# Maturing an Antibody Against Dihydrofolate Reductase, Swap by Swap

The target is bacterial dihydrofolate reductase.

Target sequence: MAKKTILYIAMSQDGFISGENDNLDFLNEYQVEGEDYGYANFISSIDFIVVGRKTYEKVLAMGYPYHNNKKVFVITRNSKESKNENLTFYNGNIKTLICQLKDSTNKHIYCDGGAELASYMLKSNLIDRLILSVIPLKLHKGTLLFENGLAPNAFELRKKEEYKSGLIQYCYELNI

Starting antibody, heavy chain (HC) and light chain (LC), each numbered sequentially from its first residue: VH: QVQLVQSGGGLVKPGGSLRLSCAASGFTFSNHDMSWIRQAPGKGLEWVSDINHVGGGTEYADFVKGRLTISRDNVKNSMYLHMNSLRVEDTAVYYCAREGGAFNVWGQGTLVTVSA VL: EIVMTQSPGTLSLSPGETATLSCRASQMELLPREAWYQQRRGQAPRLLIYGTKPNKTDTPDRFRGSGSGTDFILTISRLEPEDFAVYYCQYISLNIETFGQGTKLEIK

All the structures and binding outcomes described here were computed by a model; none was measured in a laboratory.

## 1. LC Leu94Met

The first trial made the swap LC Leu94Met, in CDR-L3. It is predicted to be tolerated, with affinity about level, so the starting design stayed the current lead. Leu94 had rested against the target's Asp14, in a loop; Met94 did the same and also reached the neighboring Gly15. The two side chains are similar in size and both nonpolar, which may be why little changed.

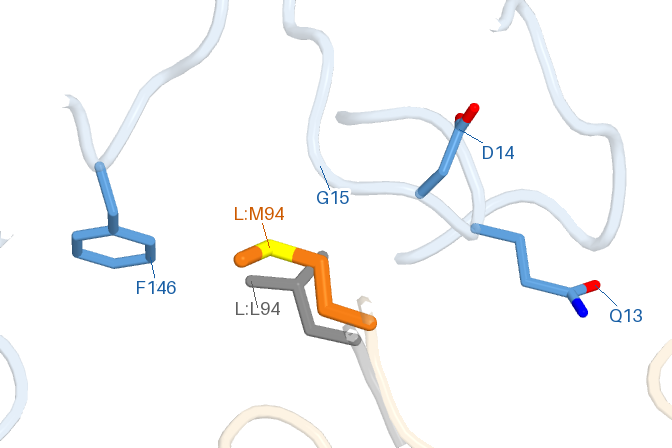
LC Leu94Met, with the old side chain in gray, the new one in orange and target residues, including Asp14 and Gly15, in blue. The close-ups each come from a single predicted structure, whose polar contacts are dashed; the text goes by what most predictions agree on, which may be fewer bonds.

## 2. HC His32Tyr

Next came HC His32Tyr, in CDR-H1. The calculation neither favored nor disfavored it, and the lead was kept. His32 had no steady contact with the target, and Tyr32 found none either. With nothing to lose or gain directly at the interface, a level result is unsurprising.

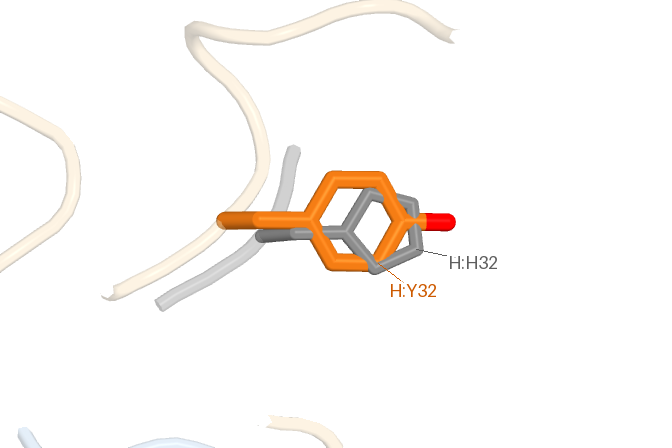
HC His32Tyr, with no target residue close enough to be drawn.

## 3. HC Gly56Asp

This trial put a charged side chain into CDR-H2: HC Gly56Asp. The new version is predicted to bind better, and it became the current lead. Gly56 had made no steady contact. Asp56 formed a salt bridge with the target's Lys141, in a loop, and its backbone also hydrogen-bonded to that residue. A plausible reason is charge: Asp offers a negative group to a positive lysine, whereas glycine has no side chain to offer.

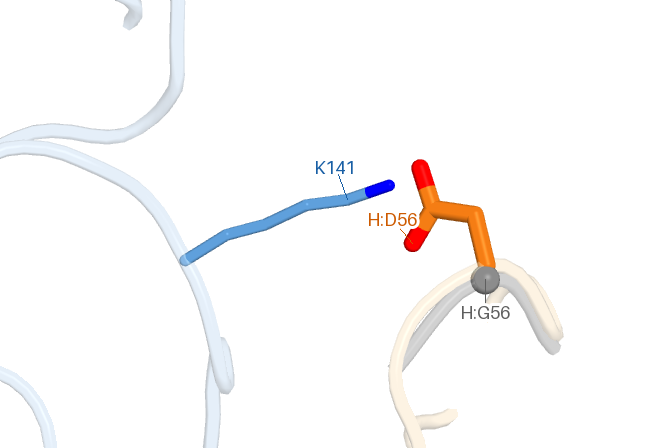
HC Gly56Asp beside the target's Lys141.

## 4. LC Leu94Met, on the current lead

LC Leu94Met was tried again, now alongside HC Asp56. Once more the model expected affinity to hold about level, and the swap was not carried forward. Met94 touched the target's Asp14, Gly15 and Phe146, where Leu94 had touched only Asp14. Elsewhere, HC His53 settled against the target's Leu137, and LC Arg33 hydrogen-bonded to its Gln13. The contacts don't explain why these additions brought no predicted gain.

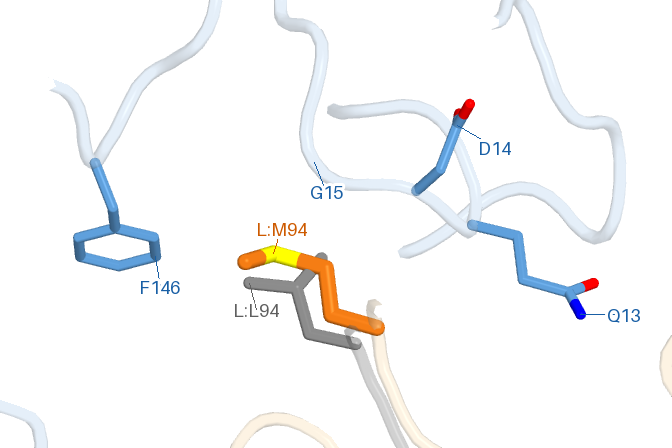
LC Leu94Met near the target's Asp14, Gly15 and Phe146.

## 5. LC Lys53Phe

In CDR-L2, the swap was LC Lys53Phe. It is predicted to be tolerated, and the current lead stood. The side chain of Lys53 had hydrogen-bonded to the backbone of the target's Glu162, on a strand, and lain against that residue. Phe53 kept the packing but not the bond. New packing by HC His53 on the target's Leu137 and by LC Leu31 on its Tyr172 may have made up for the loss.

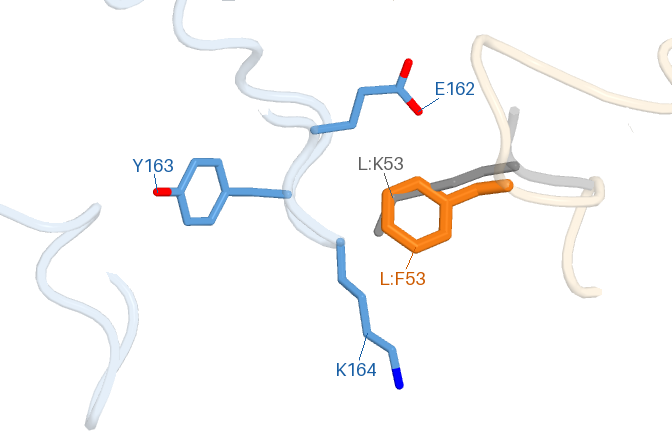
LC Lys53Phe near the target's Glu162.

## 6. HC Asp33Ser + LC Pro32Tyr

Two swaps were made together: HC Asp33Ser in CDR-H1 and LC Pro32Tyr in CDR-L1. The pair came out level by the model, so the lead did not change. Ser33 kept the side-chain hydrogen bond to the backbone of the target's Lys138. Tyr32 kept its own backbone bonds to the target's Lys160 and Tyr170 and its packing on Leu157, but no longer packed on Tyr170. Farther off, HC Asp56 lost its salt bridge with Lys141. Keeping most of the local contacts may account for the result, though the two effects cannot be separated.

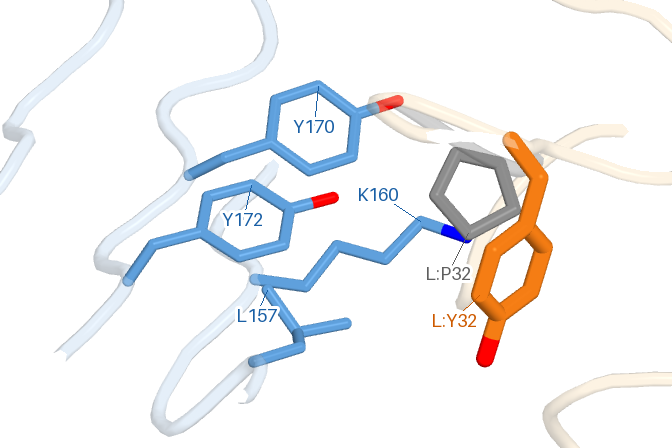
LC Pro32Tyr near the target's Leu157, Lys160 and Tyr170.

## 7. HC Asn31Thr

HC Asn31Thr changed another CDR-H1 position. By the calculation it was about as likely to bind as the current lead, which remained in place. Asn31 had only grazed the target's Leu137, and Thr31 made equally light contact with Leu137 and Glu29. One polar side chain replaced another at a spot with little contact, which fits the small effect. A hydrogen bond from LC Thr52 to the target's Glu162 also disappeared.

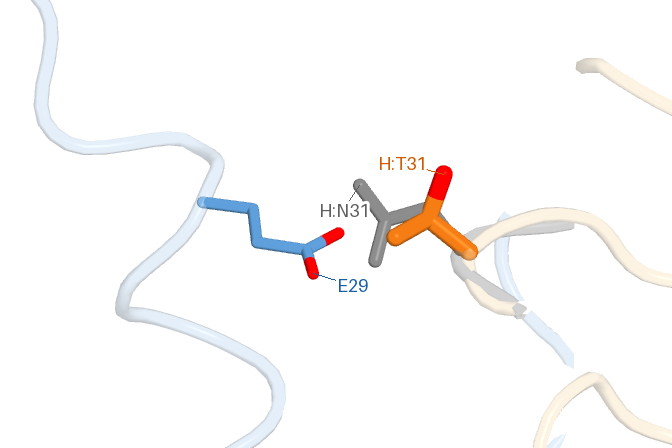
HC Asn31Thr near the target's Glu29.

## 8. HC Glu59Leu + HC Gly100Leu

This trial paired HC Glu59Leu, in CDR-H2, with HC Gly100Leu, in CDR-H3. The combination is expected neither to enhance nor to reduce affinity noticeably, and it was set aside. Leu59 still packed on the target's His140, as Glu59 had. Leu100 packed on the target's Pro136, which Gly100 had scarcely met. HC His53 and HC Glu99 also picked up contacts, with the target's Glu29 and Leu137 and with its Gln13. Why these gains did not add up to a better prediction is not clear from the contacts.

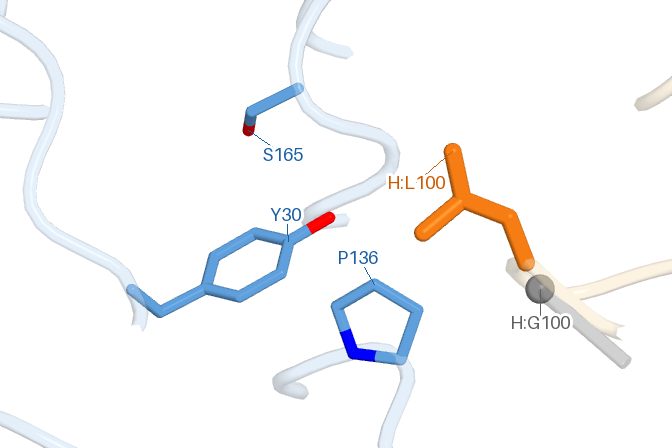
HC Gly100Leu near the target's Pro136.

## 9. HC Asn31Lys + HC Asp33Asn

Two CDR-H1 swaps were combined: HC Asn31Lys and HC Asp33Asn. Together they are predicted to be advantageous, and this version became the current lead. Lys31 lay lightly against the target's Glu29, while Asn33 kept the side-chain hydrogen bond to the backbone of Lys138. HC Glu99 lost its salt bridge with Lys138, and the backbone of HC Gly101 gained a bond to the target's Gln13. Placing a positive lysine near a negative glutamate may have helped, but the trial does not show which swap mattered.

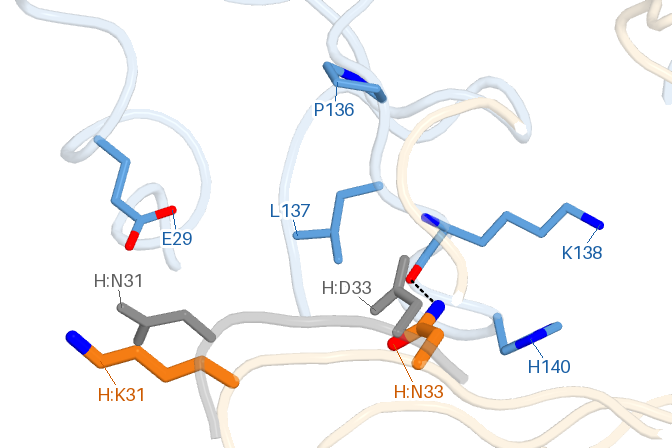
HC Asn31Lys and HC Asp33Asn, with target residues including Glu29 and Lys138.

## 10. LC Leu30Met

The swap here was LC Leu30Met, in CDR-L1. The model ranked it about even with the lead, which was retained. Both side chains packed on the same three target residues: Phe146, Ala151 and Tyr172. Similar size and an equally nonpolar character probably explain the tie.

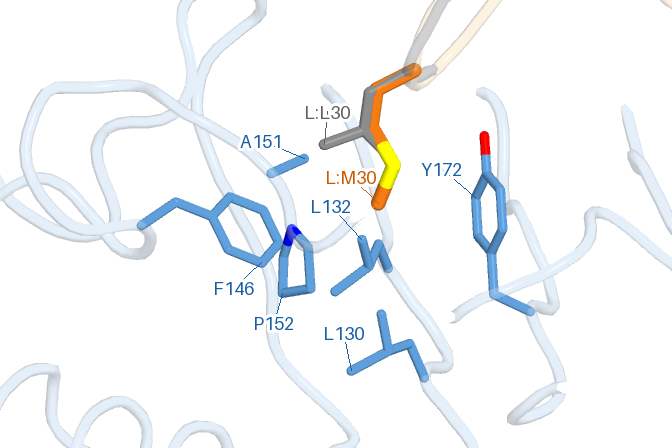
LC Leu30Met among target residues including Phe146, Ala151 and Tyr172.

## 11. HC Asp50Leu + LC Glu29Ile

HC Asp50Leu, in CDR-H2, was tested together with LC Glu29Ile, in CDR-L1. The pair is predicted to be severely damaging, far worse than the lead, and was dropped. Asp50 had held a salt bridge with the target's Lys138 and a hydrogen bond to its His140; Leu50 merely brushed Lys138. LC Glu29 had touched Tyr172 only lightly, and Ile29 made no steady contact. Losing the polar contacts at HC 50 is the likelier cause, since leucine can supply neither, but the swaps were not separated.

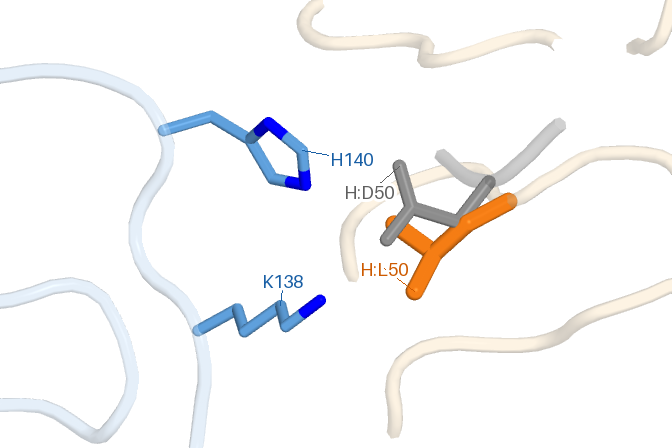
HC Asp50Leu beside the target's Lys138 and His140.

## 12. HC Gly100Lys + LC Asn95Gly

Here HC Gly100Lys, in CDR-H3, was joined by LC Asn95Gly, in CDR-L3. The calculation placed the pair level with the current lead, which carried on unchanged. Lys100 packed on the target's Pro136. Gly95 lost the side-chain hydrogen bond that Asn95 had made to the backbone of Gly149, while HC Glu99 regained a salt bridge with Lys138. Gains and losses may have canceled out.

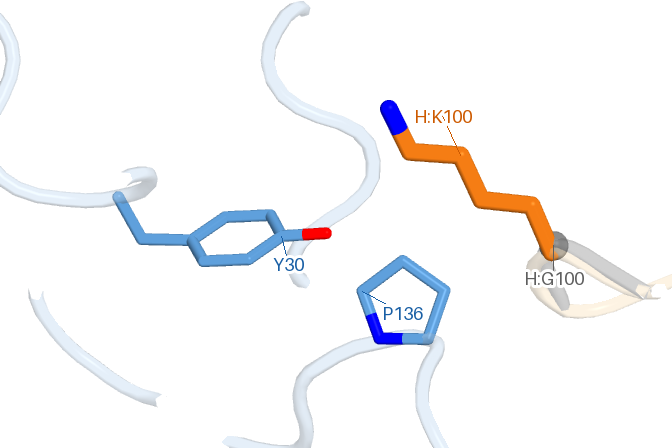
HC Gly100Lys near the target's Pro136.

## 13. LC Glu97Gln

LC Glu97Gln removed a negative charge from CDR-L3. It is predicted to be tolerated, though it was not adopted. Glu97 had hydrogen-bonded to the target's Gln13 and formed a salt bridge with Lys138; Gln97 only skimmed both. HC Asp50 also pairs with Lys138 in the lead, which may soften the loss.

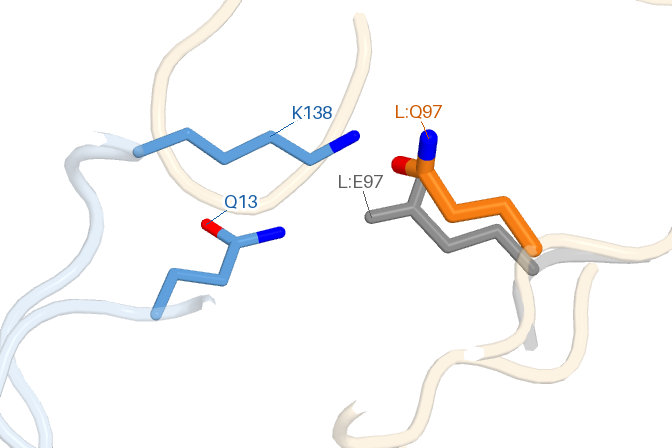
LC Glu97Gln near the target's Gln13 and Lys138.

## 14. LC Glu34Trp

A large aromatic residue replaced an acid in LC Glu34Trp, in CDR-L1. Predicted affinity stayed about the same, and so did the lead. Glu34 had formed a salt bridge with the target's Lys160 but also sat near the like-charged Glu162. Trp34 had no steady contact. Losing the attraction and the repulsion together may have left little net change.

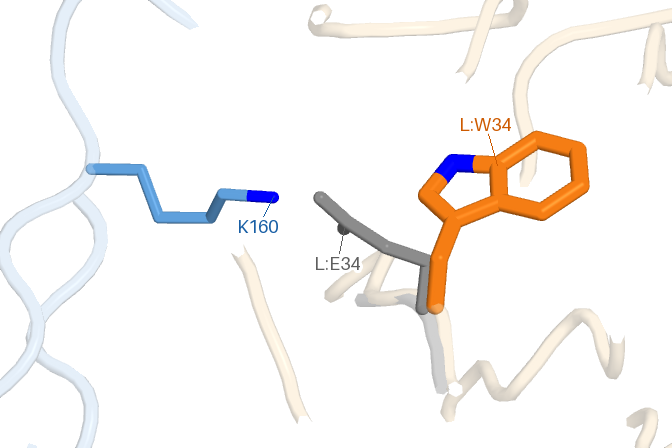
LC Glu34Trp near the target's Lys160.

## 15. HC Asp56Gln

This trial returned to CDR-H2 with HC Asp56Gln. By the model, Gln56 was no more and no less likely to bind, and Asp56 was kept. In the current lead, Asp56 packed on the target's Lys141 but lay close to the like-charged Glu20. Gln56 kept the backbone hydrogen bond to Lys141 without the packing. Easing the repulsion from Glu20 may have offset the weaker hold on Lys141.

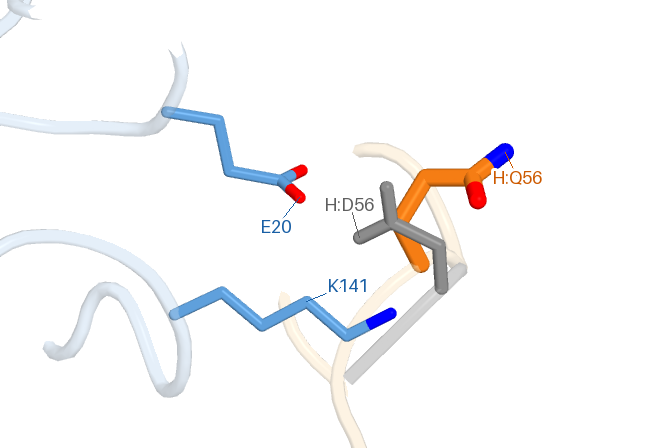
HC Asp56Gln near the target's Glu20 and Lys141.

## 16. HC Asp50Asn + LC Gly51Asp

HC Asp50Asn was combined with LC Gly51Asp, in CDR-L2. Affinity is expected to be about unchanged, and the lead stayed as it was. Asn50 gave up the salt bridge with the target's Lys138 but kept the hydrogen bond to His140. Asp51 formed a salt bridge with Lys160, while LC Glu34 lost its own with that same residue. One acid may simply have taken over from another at Lys160.

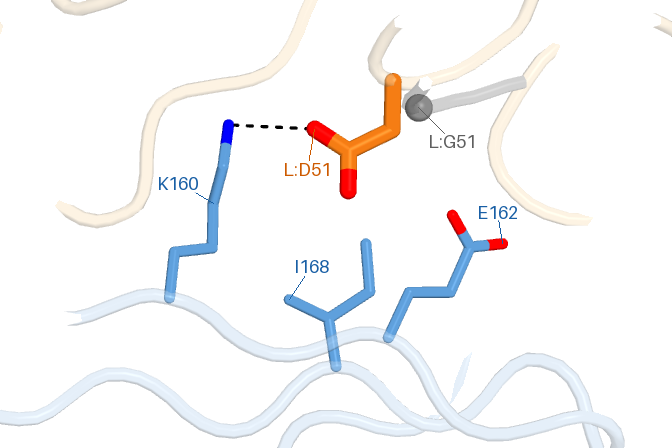
LC Gly51Asp near the target's Lys160, Glu162 and Ile168.

## 17. LC Leu30Phe

The last trial made a single swap in CDR-L1, LC Leu30Phe. It is favored by the calculation and became the new lead. Leu30 had packed on the target's Phe146, Ala151 and Tyr172. Phe30 kept all three and added Leu130, Leu132 and Pro152, while LC Leu31 gained packing on Met11. The larger aromatic ring probably fills more of this mostly nonpolar patch than leucine or methionine did.

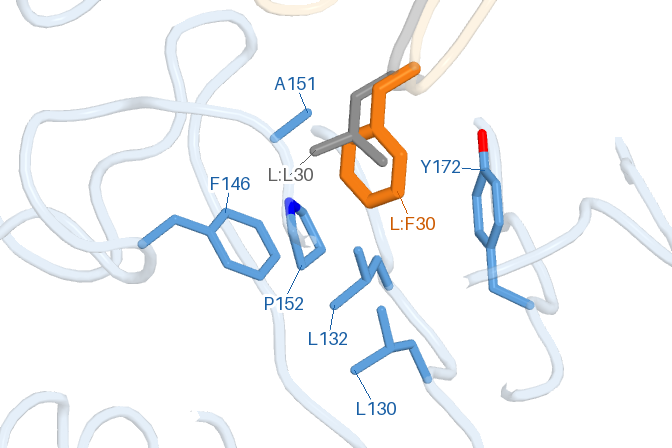
LC Leu30Phe among target residues including Leu130, Leu132, Phe146 and Pro152.

## The final design

The best design overall carries HC Asn31Lys, HC Asp33Asn, HC Gly56Asp and LC Leu30Phe. It is predicted to bind far better than the starting antibody.

Final antibody, HC and LC: VH: QVQLVQSGGGLVKPGGSLRLSCAASGFTFSKHNMSWIRQAPGKGLEWVSDINHVGDGTEYADFVKGRLTISRDNVKNSMYLHMNSLRVEDTAVYYCAREGGAFNVWGQGTLVTVSA VL: EIVMTQSPGTLSLSPGETATLSCRASQMEFLPREAWYQQRRGQAPRLLIYGTKPNKTDTPDRFRGSGSGTDFILTISRLEPEDFAVYYCQYISLNIETFGQGTKLEIK

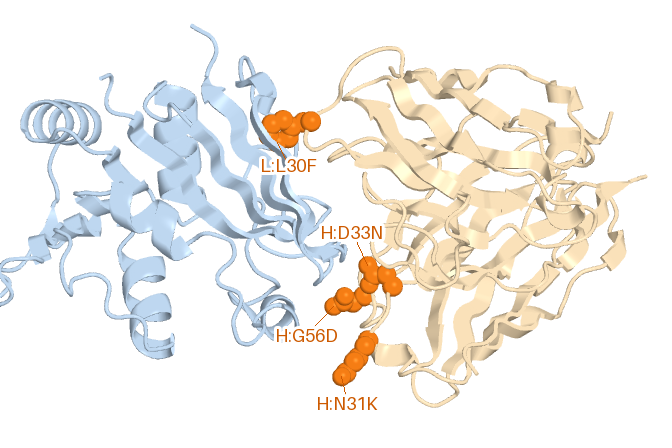
The whole final complex, with the target in pale blue, the binder in pale orange and the side chains that differ from the start as orange spheres.

## What this target wants from a binder

The predictions favor a broad nonpolar side chain at LC 30, facing the target's Phe146, Ala151, Tyr172 and their neighbors. Phe did better than Leu, while Met only matched Leu.

HC 50 calls for a polar side chain facing Lys138 and His140. Asp served throughout, and Asn held level when paired with LC Gly51Asp. Leu is the choice to avoid, although its large predicted loss came with a second swap.

At HC 56, near Lys141, Asp improved on Gly, but Gln later matched Asp, so a negative charge is not strictly required. Near Glu29, Lys at HC 31 looks promising, and in the final model it forms a salt bridge there. Its benefit was seen only together with Asn at HC 33, where a side chain able to hydrogen-bond to the backbone of Lys138 was always kept.

Other positions were forgiving. LC 94 accepted Leu or Met, and single swaps at LC 34, LC 53 and LC 97 cost little despite lost polar contacts. Added contacts are no guarantee either: filling out HC 100 brought no predicted gain in either pair that tried it.